The target was Mobile mystery protein B from Alphaproteobacteria, possibly a single domain of it. Its binding site was a mostly helical surface where aromatic side chains lay among charged ones.

Target sequence: MIFTYGEGATPFNEDDADKLIPNHIRTQHQLNEWEQANILIAERYLFSRKRNDILTTAFINRIHKKMFGQTWKWAGTFRKHQTNIGVKPYEITSCLKILCDDAKFWVSNQIYEAEEIAVRFHHRLVAIHPYPNGNGRLSRLMGDVLLYNLKNKRLSWGRVSLVQASQTRQEYIRSLREADQGNYVDLLKFAVG

Starting minibinder, 63 residues: MTDREALRALDEARLSGDDPAAAFERAARRHFTPEDRRRLRDVLRRHPDVRAFFPRLARALLR

Predicted complex (target, then binder):
Amino acid sequence: MIFTYGEGATPFNEDDADKLIPNHIRTQHQLNEWEQANILIAERYLFSRKRNDILTTAFINRIHKKMFGQTWKWAGTFRKHQTNIGVKPYEITSCLKILCDDAKFWVSNQIYEAEEIAVRFHHRLVAIHPYPNGNGRLSRLMGDVLLYNLKNKRLSWGRVSLVQASQTRQEYIRSLREADQGNYVDLLKFAVG
Amino acid sequence: MTDREALRALDEARLSGDDPAAAFERAARRHFTPEDRRRLRDVLRRHPDVRAFFPRLARALLR
Repeated sequence: MIFTYGEGATPFNEDDADKLIPNHIRTQHQLNEWEQANILIAERYLFSRKRNDILTTAFINRIHKKMFGQTWKWAGTFRKHQTNIGVKPYEITSCLKILCDDAKFWVSNQIYEAEEIAVRFHHRLVAIHPYPNGNGRLSRLMGDVLLYNLKNKRLSWGRVSLVQASQTRQEYIRSLREADQGNYVDLLKFAVG
Repeated sequence: MTDREALRALDEARLSGDDPAAAFERAARRHFTPEDRRRLRDVLRRHPDVRAFFPRLARALLR
């Protein structure tokens, strides 16, 4: 239910086994290992150089595909059903377009510092929730990619992998809820660290 | 008020509530001098890309 925040992997559910690409995954631990390896490949690709035109729906789809495309058949493909977080499925494309255009405007006019642009972009993307899963990790990685392309830096996201998930995850989730109300102060502190 | 501060204020008003122009007007009464409001209008007049990005606010502020 609340798996999209502060989690290190997609929850394993036997009903989803037919959507996995590898045929040997039967436990949460095996799924975690495959996703982590896949995401590491995506990170090496994304931080190998600066890139133009990263503020597009196509690029967001590409990142999700890179992160999960050796693990899940749905990687890079929008969800088709409503979830408890996120816009209606038929709104995903338009919401991503608006977000990318907003971010281009923020960058071009230097409305916010680069770190705040990255954090605001990440928050909006979490709220849109475009994919069946992995939206939190995708959104944080997209924030990092954007900051990297602006300043050669990455966000810290609290400098922990959320190993002690109860406290760090609760602070992250609380900060997201404050950002939902327009207050980015705590989310920015969490991300910049 | 700098141009950056003006653009930030316009963006925050656009993203607030169901009626961004009304939300901006409420905030502007509390936080902006008449000089600040003239500065905001000047920024909108001088920059077609900014007007295009804030069409409702531009219409309300430039009438």

All structures and binding effects were computed rather than measured, and may be mistaken.

In the starting model, the binder's first helix ran along the target's Asn109 to Tyr112 and formed salt bridges with Asp102, Glu113, Glu116 and Arg120. The binder's Phe53 and Phe54 rested on the target's Phe105. Each mutant was compared with the parent sequence, the best design up to that point.

## D49E and F53H

D49E with F53H yielded a tighter predicted binder. In the fourth helix, His53 preserved the phenylalanine's packing against the target's Asp102 and Phe105 and added a hydrogen bond to Asp102, while Glu49 lost a marginal contact with Asn109. A ring able to donate a hydrogen bond plausibly suited this mixed patch. Both mutations were carried forward.

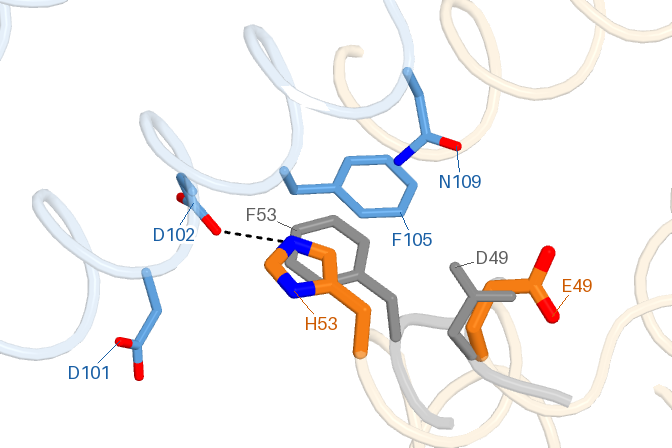
F53H and D49E near the target's Asp102, Phe105 and Asn109, with old side chains gray, new ones orange and target residues blue. Only one of the repeated predictions is pictured each time, with dashes for its possible hydrogen bonds; the discussion ignores those that don't recur across predictions.

## R4W and L7T

R4W with L7T sharply lowered predicted affinity, and no reliable complex emerged. In the parent, Arg4 bonded to the backbone of the target's Gln110 and paired with Glu113, while Leu7 lay against Asn109 and Ile111. Tryptophan lacks the charge, and threonine offers less nonpolar surface.

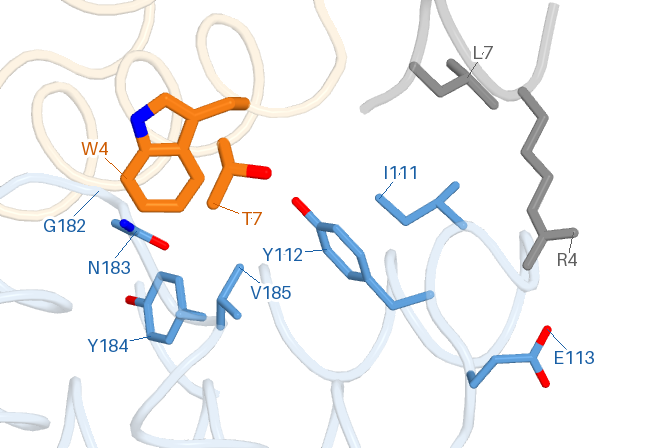
R4W and L7T, overlaid on the parent's pose, with the target's Ile111, Tyr112 and Glu113.

## R4Y and L7H

Following R4Y and L7H, the binder was expected to bind far less tightly. Its placement was uncertain, but removing Arg4's charge and putting a polar ring beside the target's Ile111 could each have contributed.

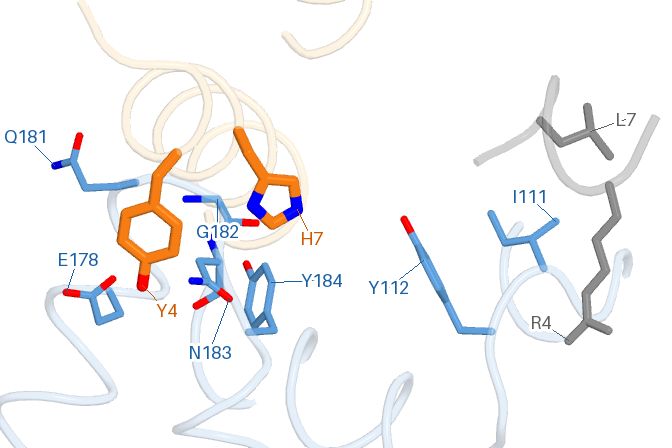
R4Y and L7H, overlaid on the parent's pose, with the target's Ile111 and Tyr112.

## R14M and H53R

R14M with H53R gave a much looser predicted binder, without a dependable pose. Both original residues had engaged the target's Asp102. Methionine could not replace Arg14's salt bridge, and a flexible arginine may have packed less well than the His53 ring.

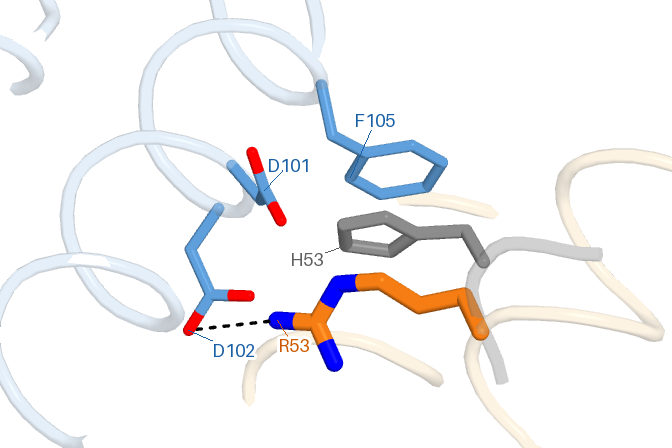
H53R beside the target's Asp101, Asp102 and Phe105.

## R14E and D18H

R14E with D18H greatly reduced computed affinity and left the pose unresolved. The binder's loop residue Asp18 had no steady target contact, so the likelier cause was replacing Arg14 with an acid that would repel the target's Asp102.

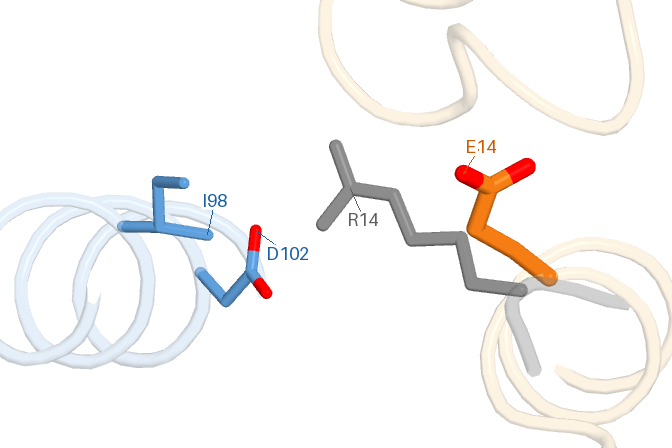
R14E near the target's Ile98 and Asp102.

## D11W and D18N

After D11W and D18N, the binder was predicted to bind less tightly, with no trustworthy pose. Asp11 had hydrogen-bonded to the target's Trp106 and Tyr112. Tryptophan lacks its acceptor oxygens and may have crowded the site.

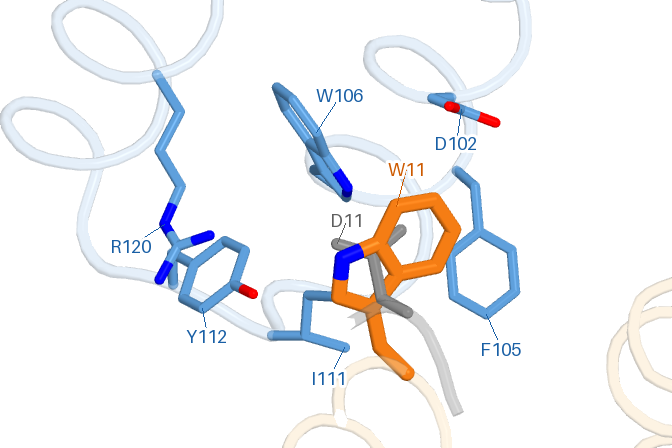
D11W among the target's Phe105, Trp106, Ile111 and Tyr112.

## R26A and H53R

R26A with H53R produced a far weaker predicted binder that could not be placed reliably. Arg26, in the second helix, had no lasting target contact. This second loss involving H53R suggested that arginine was a poor substitute for the ring against the target's Phe105, although it was never tested alone.

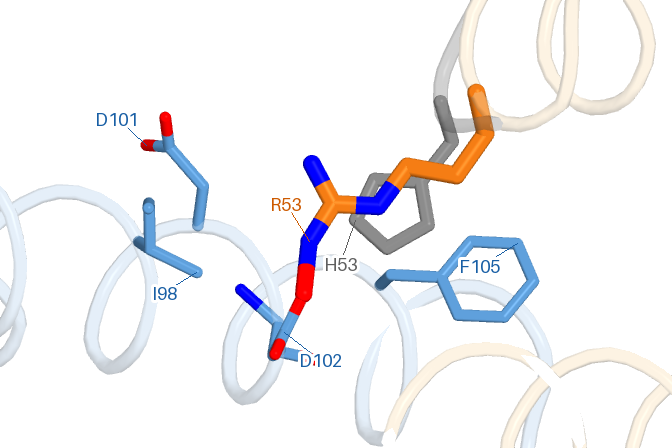
H53R with the target's Ile98, Asp102 and Phe105.

## L7I and D11E

L7I with D11E raised predicted affinity substantially. Ile7 retained contact with the target's Asn109 and Ile111 and also reached Phe105. Glu11 kept the hydrogen bond to Trp106 but not to Tyr112, and remained near the like-charged Asp102.

Elsewhere, the binder's Arg4 lost its salt bridge to Glu113, and His53 its hydrogen bond to Asp102. Better nonpolar packing may have outweighed these losses, but the two mutations were not separated. Both entered the parent sequence.

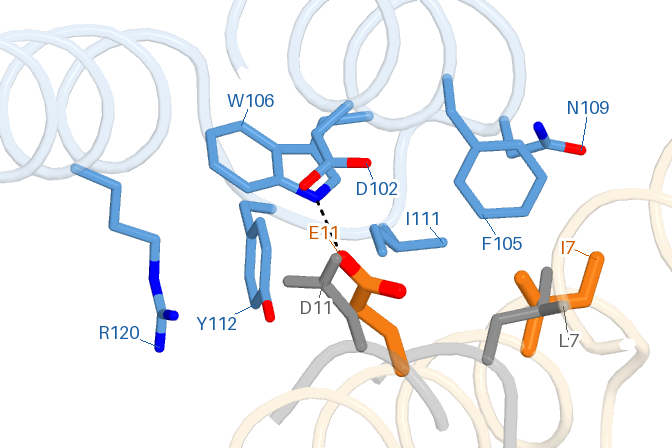
L7I and D11E against the target's Phe105, Trp106, Asn109 and Ile111.

## R8H and L15I

Following R8H and L15I, modelled binding was much weaker. Arg8 had packed on the target's Ile111 and Tyr112 and bonded to the Ile111 backbone, whereas the shorter histidine kept only Tyr112. Position 15 remained peripheral, and the binder's Arg14 now lay near the target's Arg124, possibly adding repulsion.

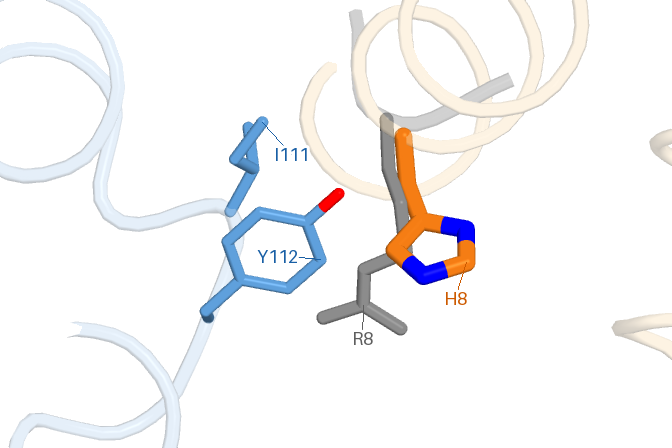
R8H beside the target's Ile111 and Tyr112.

## R4L and L15Y

R4L with L15Y yielded a far looser predicted binder of uncertain orientation. Leucine could not reproduce Arg4's hydrogen bond to the target's Gln110. Tyrosine also added bulk where Leu15 had only grazed the target's Tyr112, Arg120 and Arg124.

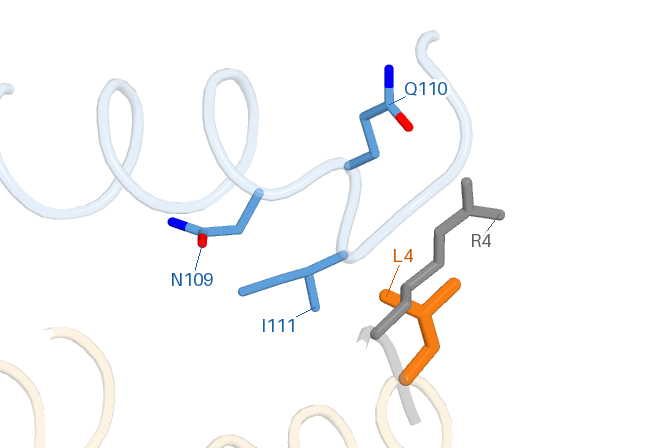
R4L near the target's Asn109, Gln110 and Ile111.

## R4K and E11Q

R4K with E11Q lowered computed affinity steeply. Lys4 still bonded to the target's Gln110 backbone, and Gln11 bonded to both Trp106 and Asp102, with which His53 also regained its bond. However, positions 4 and 11 both stopped packing on Ile111, Lys4 no longer packed on Gln110, and Ile7 left Asn109. Extra hydrogen bonds apparently did not compensate for looser packing.

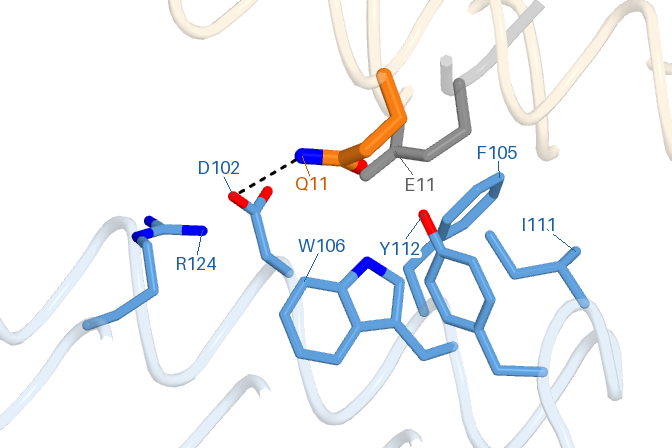
E11Q with the target's Asp102, Trp106 and Ile111.

## L40F and H47R

After L40F and H47R, the binder was expected to bind more tightly. Arg47 reached from a loop to hydrogen-bond with the target's Asn109, where histidine had made no steady contact. Position 40, in the third helix, had no steady target contact before or after, though an internal effect remained possible. Both mutations were retained.

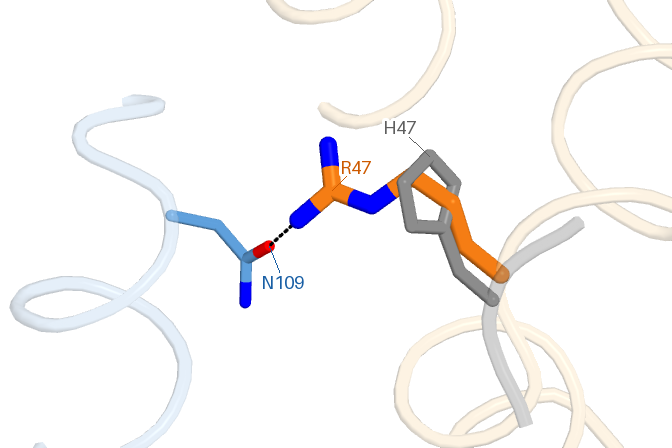
H47R and the target's Asn109.

## E11L and R47H

E11L with R47H gave a much weaker predicted binder. Reverting position 47 removed the bond to the target's Asn109, and Leu11 touched Phe105 instead of Trp106 and Ile111. The binder's Arg4, Ile7 and Glu12 also lost contacts while Glu49 and His53 gained some, suggesting that the interface had shifted.

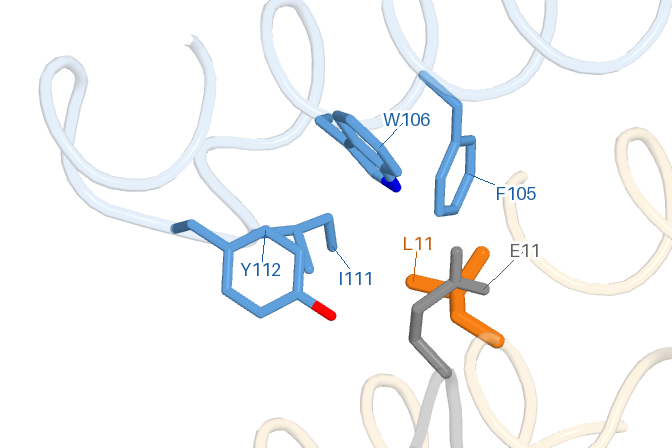
E11L among the target's Phe105, Trp106 and Ile111.

## R4F and H53Q

R4F with H53Q markedly reduced predicted affinity, leaving no credible pose. Phenylalanine could not donate Arg4's hydrogen bond to the target's Gln110, and glutamine removed the ring that had rested on Asp102 and Phe105.

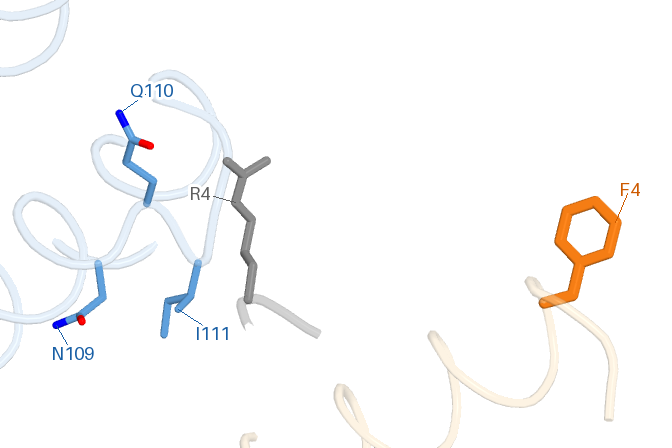
R4F, overlaid on the parent's pose, with the target's Asn109, Gln110 and Ile111.

## R8W and E12V

Following R8W and E12V, the binder was predicted to bind far less tightly, and its position was undetermined. In this parent, Arg8 paired with the target's Glu116, while Glu12 paired with Arg120 and bonded to Tyr112. Two nonpolar replacements probably left those target charges without partners.

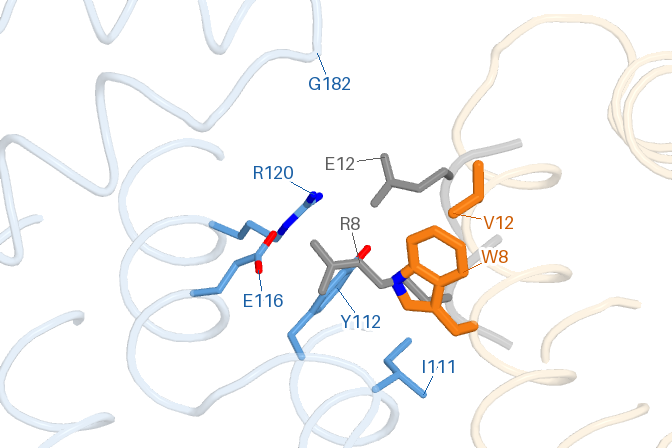
R8W and E12V near the target's Tyr112, Glu116 and Arg120.

## R4V and R14K

R4V with R14K yielded a looser predicted binder. Lys14 preserved the salt bridge to the target's Asp102, whereas Val4 traded the hydrogen bond and packing at Gln110 for contact with Ile111. That exchange was the more likely cause.

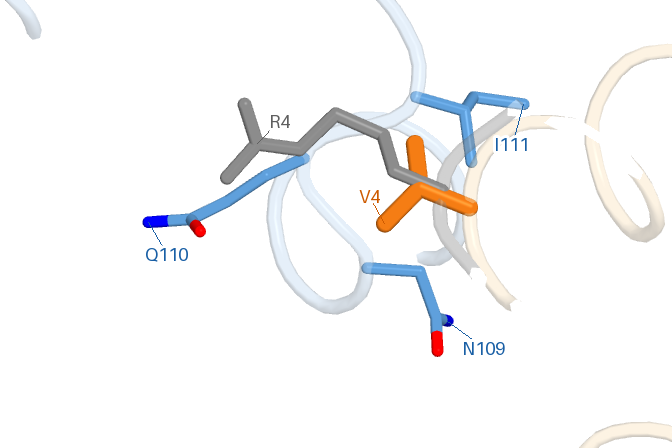
R4V beside the target's Asn109, Gln110 and Ile111.

## The resulting design and the target's preferences

The best design carried L7I, D11E, L40F, H47R, D49E and F53H. It had a confidently modelled interface and was predicted to bind far better than the starting design.

Final sequence: MTDREAIRALEEARLSGDDPAAAFERAARRHFTPEDRRRFRDVLRRRPEVRAHFPRLARALLR

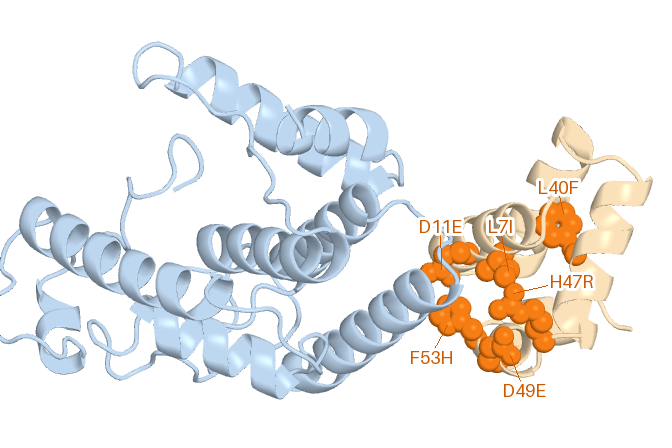
The final complex, with the target pale blue, the binder pale orange and side chains that differ from the start as orange spheres.

Because mutations came in pairs, preferences at single positions remained inferences. The predictions favored nonpolar cover of the target's Phe105 and Ile111 by the binder's Ile7, with Val50, Phe54 and a histidine ring at position 53 also meeting Phe105. At position 11 they favored glutamate, which both bonded to and packed on Trp106.

Around this center, they favored long polar side chains on the binder: Arg4 for the target's Gln110 backbone, Arg8 for Tyr112 and Glu116, Glu12 for Tyr112 and Arg120, a positive charge at position 14 for Asp102, and Arg47 for Asn109. They disfavored aromatic or aliphatic replacements along the first helix's polar positions, polar residues at position 7, an acid at position 14, loss of the ring at position 53, and hydrogen bonds gained at the expense of packing.